# A nanobody against a DUF1840 protein, change by change

The starting design was a 123-residue nanobody that lay with its CDR3 loop along a strand of its target, a DUF1840 domain-containing protein from Pseudomonadota. All structures and outcomes described here came from computation rather than measurement.

Target sequence: MLVIFKSKAGGDIIMFEENAKQILDLLNKDTDKGIITAEQTADAIVKLENEIERRKMIEAQEKAERERIEKEEREKKEKEEEEEGKDPKDDRKKEVTRPEPPVSFSARTYPFMQLLKAANKKKKDIYWGVQT

Starting nanobody: EVQLLESGGGEVQPGGSLRLSCAASGFTFSSYYMSWYRQAPGKQREWVSTILTDGKTYYAESVKGRFTISRDNAKNTLYLQMSSLRAEDTAVYYCATQKPDYLTLHPAFMMYWGQGTLVTVKP

Residues are numbered sequentially along each chain, not by an antibody scheme.

In CDR3, Leu103 and Leu105 made backbone hydrogen bonds with the target's Phe16 and Ile14, respectively. The nanobody's Tyr33 and Leu52 also leaned on Phe16, while its framework Trp47 covered target Leu2 and Ile14. Tyr58 and Tyr59 in CDR2 met the ends of the target chain, and CDR3's Lys99 formed a salt bridge with Glu100 in a target loop.

Each mutant was built on the best design so far, the incumbent, and compared with it.

## The hydrophobic strand and a neighbouring helix

The Y33S mutant, in CDR1, underperformed the starting design by a wide margin in silico. Tyrosine had rested against target Phe16, and with serine the complex could not be placed reliably. A small polar side chain probably could not replace that ring-to-ring packing.

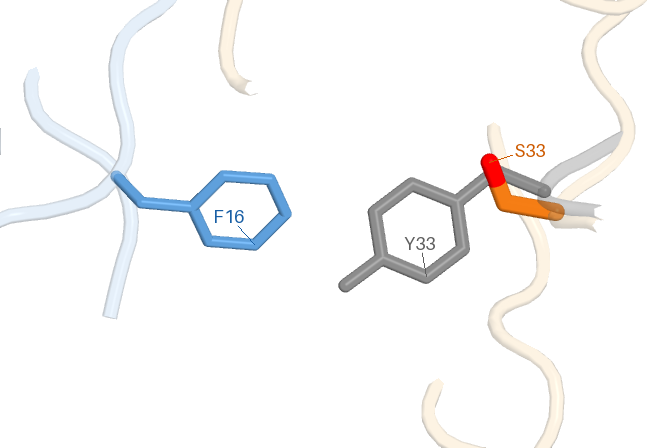
Y33S laid onto the earlier design's pose near target Phe16, with the old side chain in gray, the new one in orange and the target in blue. Each close-up shows one of several predicted models, with close polar atoms joined by dashes; a bond that most other predictions lack is treated as absent in the text.

A108I, in CDR3, outperformed the starting design and became the incumbent. Alanine had made no lasting contact, whereas isoleucine reached Tyr110 on a target helix. The added hydrophobic packing apparently outweighed a lost contact between nanobody Thr104 and target Met15.

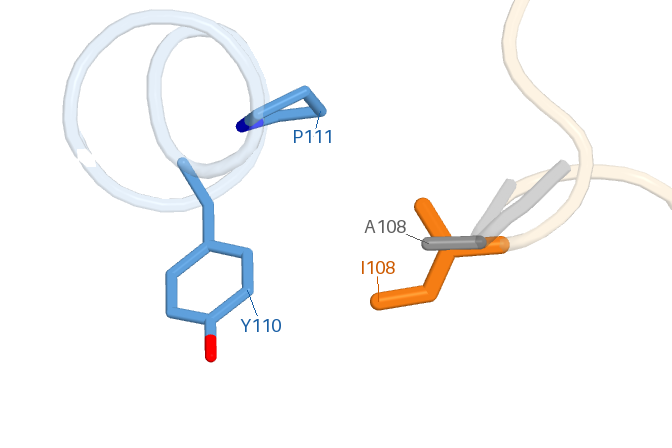
A108I beside target Tyr110 and Pro111.

L105F, also in CDR3, came out about level with the incumbent and was not kept. Like leucine, phenylalanine touched target Leu2, Ile14 and Phe16 and held the backbone bond to Ile14. Other nanobody residues gained packing on target Met15 and Phe16, but Tyr58 let go of target Met1 and Thr132, so gains and losses may have cancelled.

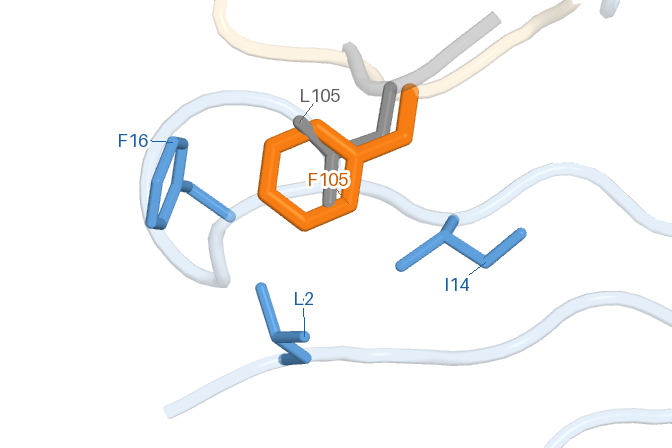
L105F among target Leu2, Ile14 and Phe16.

## The strand's end and the target's termini

With L103E in CDR3, the design underperformed. Leucine had lain against target Glu18, Asn19 and Arg108. Glutamate preserved the backbone bond to Phe16 but brought a negative charge close to Glu18, a likely source of repulsion.

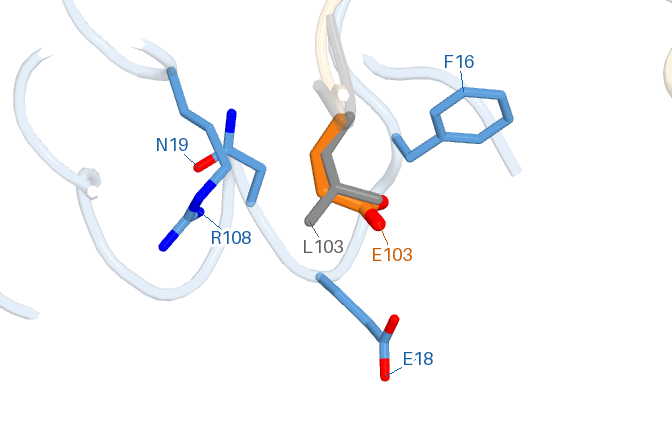
L103E with target Phe16, Glu18, Asn19 and Arg108.

Y58V/Y102F, spanning CDR2 and CDR3, underperformed severely. Tyr58 had hydrogen-bonded to the backbone of target Met1 and packed against Met1, Leu2, Gln131 and Thr132, while Tyr102 had touched target Val103. The mutant had no dependable predicted arrangement. Losing the ring at 58 was the larger chemical change, though this pair alone could not assign blame.

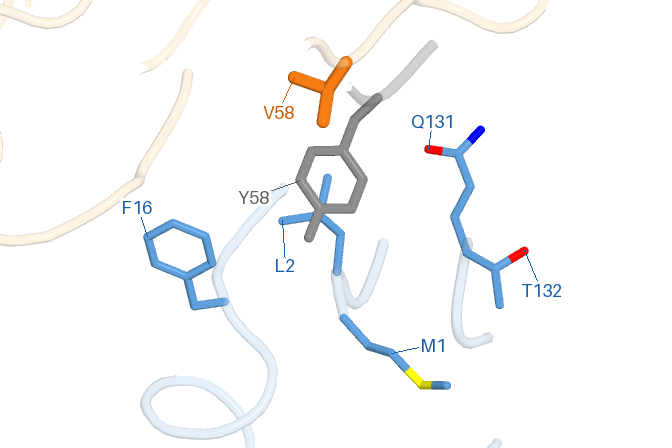
Y58V with target Met1, Leu2, Phe16, Gln131 and Thr132.

The L103Y mutant underperformed the incumbent. Tyrosine kept the backbone bond to target Phe16 and the contact with Arg108, but left Glu18 and Asn19. Nanobody Asp101 and Ile108 also lost their packing, suggesting that the bulkier ring disturbed the loop's fit.

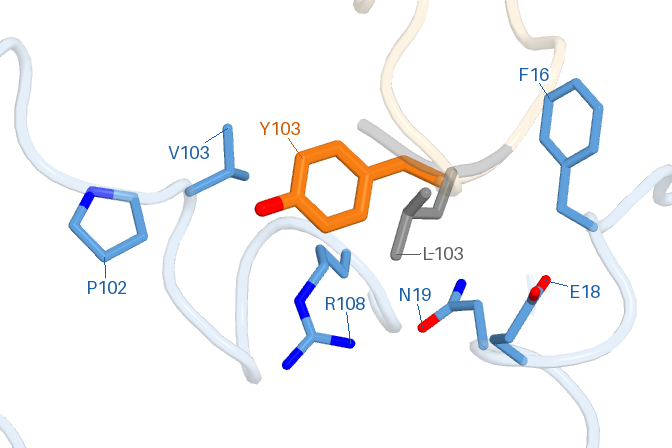
L103Y near target Phe16, Glu18, Asn19 and Arg108.

Y58F roughly tied with the incumbent in silico, and tyrosine stayed. Phenylalanine gave up the hydrogen bond to target Met1 yet still packed against both chain ends, while nanobody Leu105 lost touch with target Leu2. The hydroxyl therefore seemed dispensable.

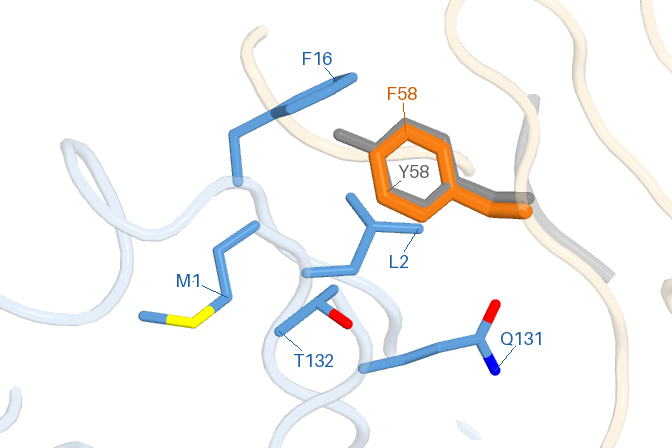
Y58F beside target Met1, Leu2, Gln131 and Thr132.

Together, Y33F/Y58K underperformed. Phe33 still met target Phe16, and nanobody Thr104 regained target Met15, but of tyrosine's partners Lys58 held only Leu2. A flexible, charged chain was plausibly a poor substitute for a flat ring, although neither change was tested alone.

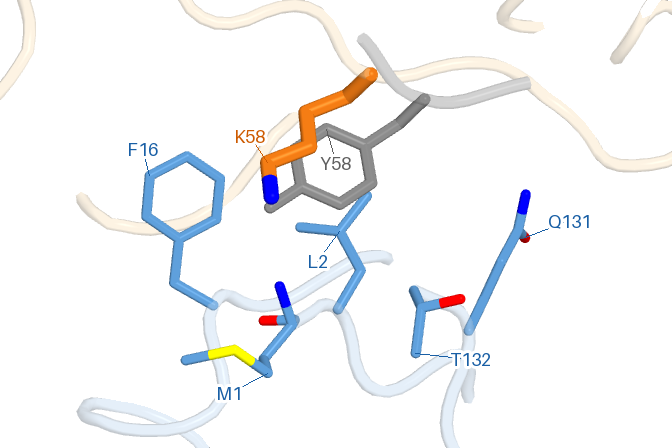
Y58K near target Met1, Leu2, Gln131 and Thr132.

T104A, in CDR3, underperformed in silico. Threonine had hydrogen-bonded to target Asn19 and the backbone of Arg108. Alanine only touched Met15, and nanobody Tyr58 slipped off target Thr132. A lone methyl group probably offered too little packing to repay the lost bonds.

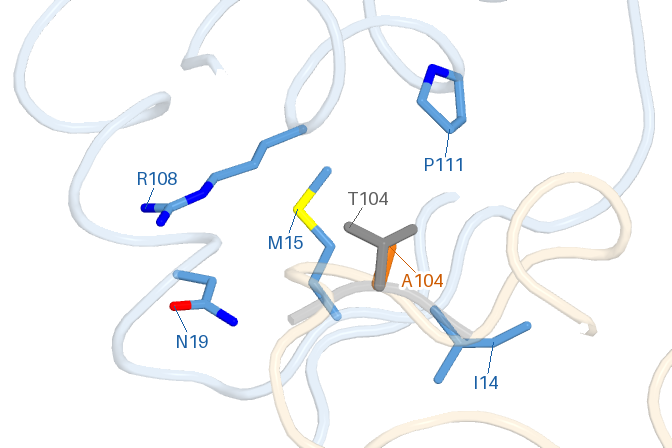
T104A with target Met15, Asn19, Arg108 and Pro111.

The Y58S mutant underperformed by a large margin. Where tyrosine had spanned the target's chain ends, serine left the nanobody without a trustworthy modelled position. Set beside the neutral Y58F, this pointed to the aromatic ring as the important feature.

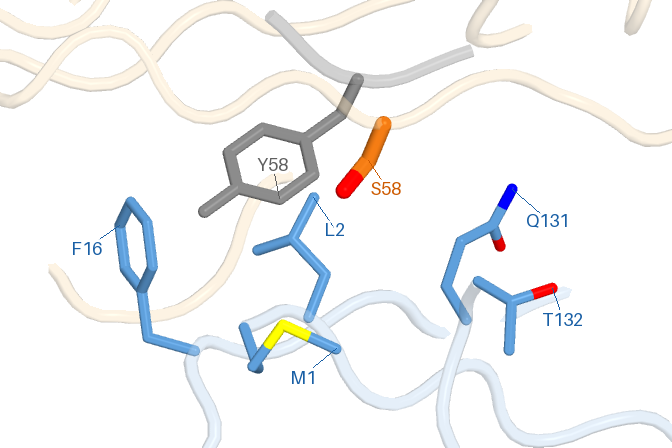
Y58S alongside target Met1, Leu2, Gln131 and Thr132.

## The Glu100 loop and the helices around CDR3

K99R/F109A, both in CDR3, outperformed the incumbent by a wide margin, and the pair was carried forward with A108I. Arginine kept lysine's salt bridge to target Glu100, added a hydrogen bond to the Pro101 backbone and packed against Val103. Ala109 gave up phenylalanine's contacts with target Ala107 and Pro111.

Nearby, nanobody Asp101 gained a hydrogen bond to the Val103 backbone and Tyr102 reached Ala107, while Tyr58 traded target Thr132 for Phe16. Arginine's broad guanidinium group can serve several partners at once, and the smaller Ala109 may have let the loop settle, but their contributions could not be separated.

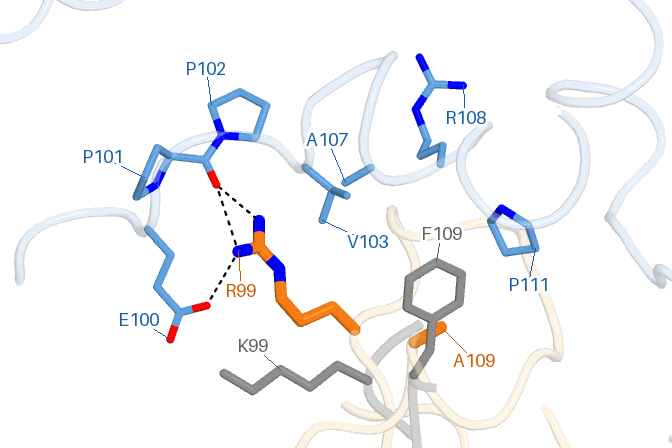
K99R/F109A with target Glu100, Pro101, Val103, Ala107 and Pro111.

L52W/L103K, in CDR2 and CDR3, heavily underperformed. Trp52 still touched target Phe16, and Lys103 even gained a salt bridge to Glu18 and a backbone hydrogen bond to Asn19. However, leucine's packing on Asn19 and Arg108 disappeared, as did nanobody Tyr58's contact with Phe16. Crowding by tryptophan or the loss of leucine could have been responsible; either way, a new charge pair did not guarantee improvement.

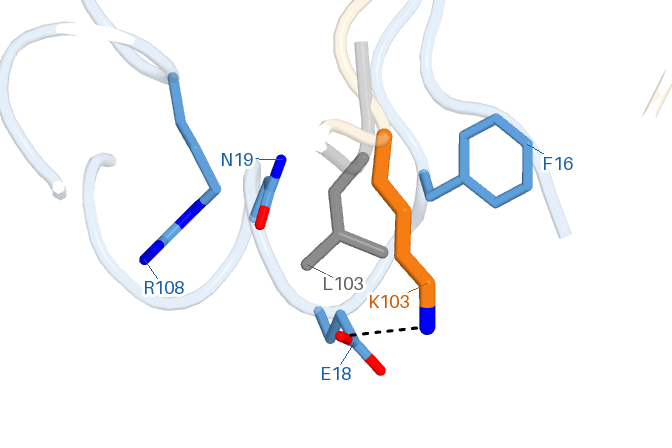
L103K beside target Phe16, Glu18, Asn19 and Arg108.

With T104I, the design outperformed the incumbent and replaced it. Isoleucine surrendered threonine's hydrogen bonds to target Asn19 and Arg108 and packed against Met15 and Pro111. Alanine had lost the same bonds and fared worse, so the gain probably came from filling this hydrophobic space more fully.

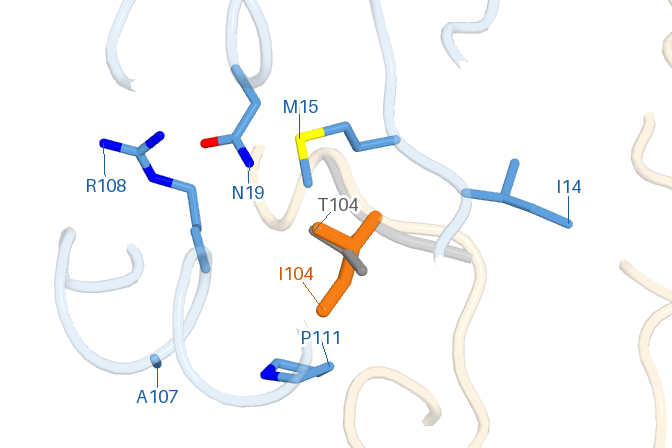
T104I among target Met15, Asn19, Arg108 and Pro111.

The CDR3 pair R99Y/Y102F underperformed badly in silico. Tyr99 touched target Glu100 and bonded to its backbone, but lacked arginine's salt bridge and its hold on Pro101 and Val103. Phe102 lost target Ala107, and nanobody Asp101 lost its bond to Val103. Disruption of the polar network around the target loop was a likely cause.

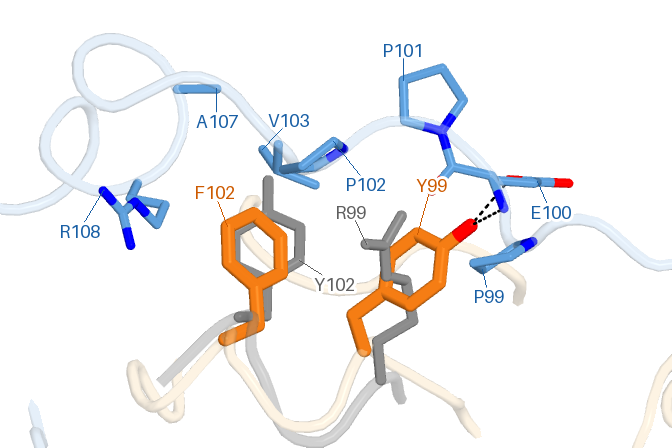
R99Y/Y102F with target Glu100, Pro101, Val103, Ala107 and Arg108.

Y59L/Y102F, in CDR2 and CDR3, made no appreciable difference and was not adopted. Position 59 bonded to target Gln131 through its backbone, which leucine could do equally well. Phe102 matched tyrosine's packing on target Val103, Ala107 and Arg108, suggesting little need for the hydroxyl.

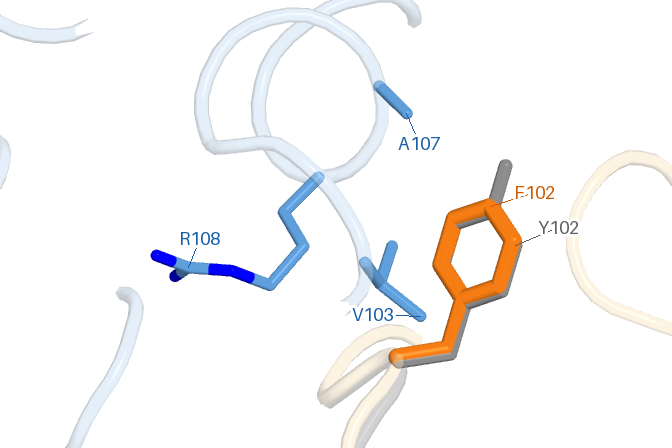
Y102F near target Val103, Ala107 and Arg108.

The R99P/Y102F mutant underperformed. Proline merely grazed target Val103, with no salt bridge to Glu100 or bond to Pro101, while Phe102 kept tyrosine's contacts. Since Y102F had been tolerated alongside Y59L, losing arginine was the likelier cause. The contacts did not explain why this pair cost less than R99Y/Y102F.

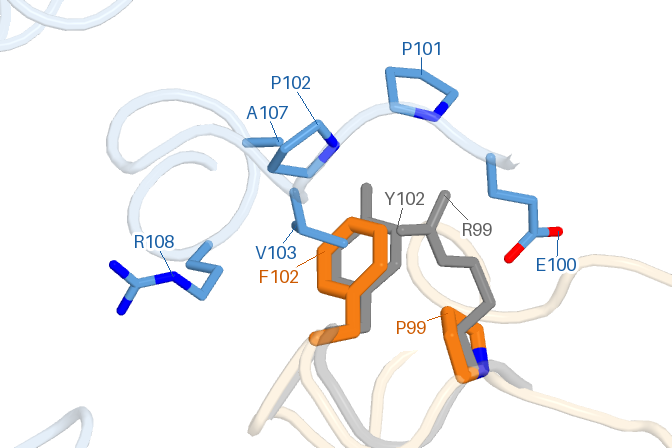
R99P/Y102F beside target Glu100, Pro101, Val103, Ala107 and Arg108.

## The patch around target Ile14

L105W, in CDR3, greatly underperformed the incumbent. Tryptophan retained leucine's contacts with target Leu2, Ile14 and Phe16, and other CDR3 residues gained packing. But nanobody Tyr33 came away from Phe16, and Tyr58 from target Met1. A site that had tolerated phenylalanine perhaps could not take the larger indole without displacing its neighbours.

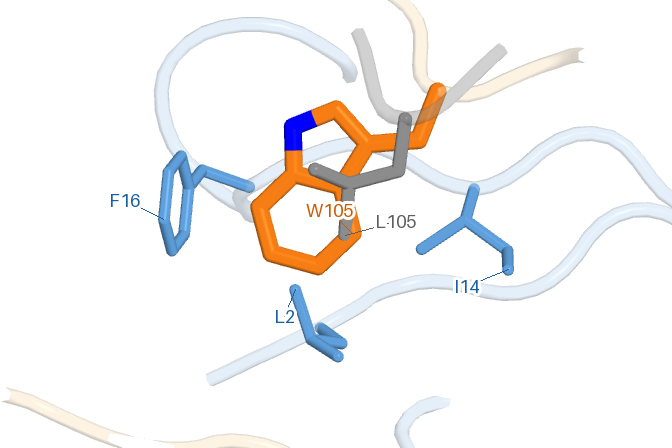
L105W among target Leu2, Ile14 and Phe16.

## The interface as a whole

The best design carried K99R/T104I/A108I/F109A. It far outperformed the starting nanobody in silico, and its interface was predicted with confidence.

Final nanobody: EVQLLESGGGEVQPGGSLRLSCAASGFTFSSYYMSWYRQAPGKQREWVSTILTDGKTYYAESVKGRFTISRDNAKNTLYLQMSSLRAEDTAVYYCATQRPDYLILHPIAMMYWGQGTLVTVKP

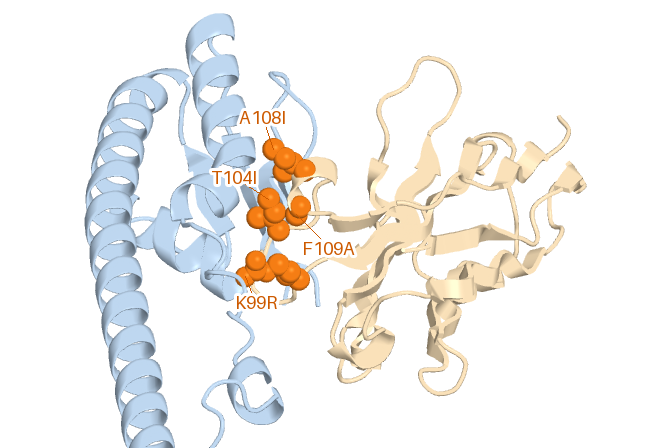
The final complex, with the target in pale blue, the nanobody in pale orange and the side chains that differ from the start as orange spheres.

Against this target, the predictions favor a binder that pairs its CDR3 backbone with Ile14 and Phe16 and surrounds that strand with well-sized hydrophobic groups. On the nanobody, that means leucine at 103, leucine or phenylalanine at 105, and aromatic rings at 33 and 58. They also favor isoleucines at 104 and 108, reaching target Met15, Pro111 and Tyr110. Facing the target's Glu100 loop, the preferred combination is arginine at 99 and an aromatic ring at 102, with alanine at 109, which was only tested together with that arginine.

The same predictions argue against small residues at nanobody positions 33, 58 and 104, charge or a bulky ring at 103, tryptophan at 105, and giving up the positive charge at 99.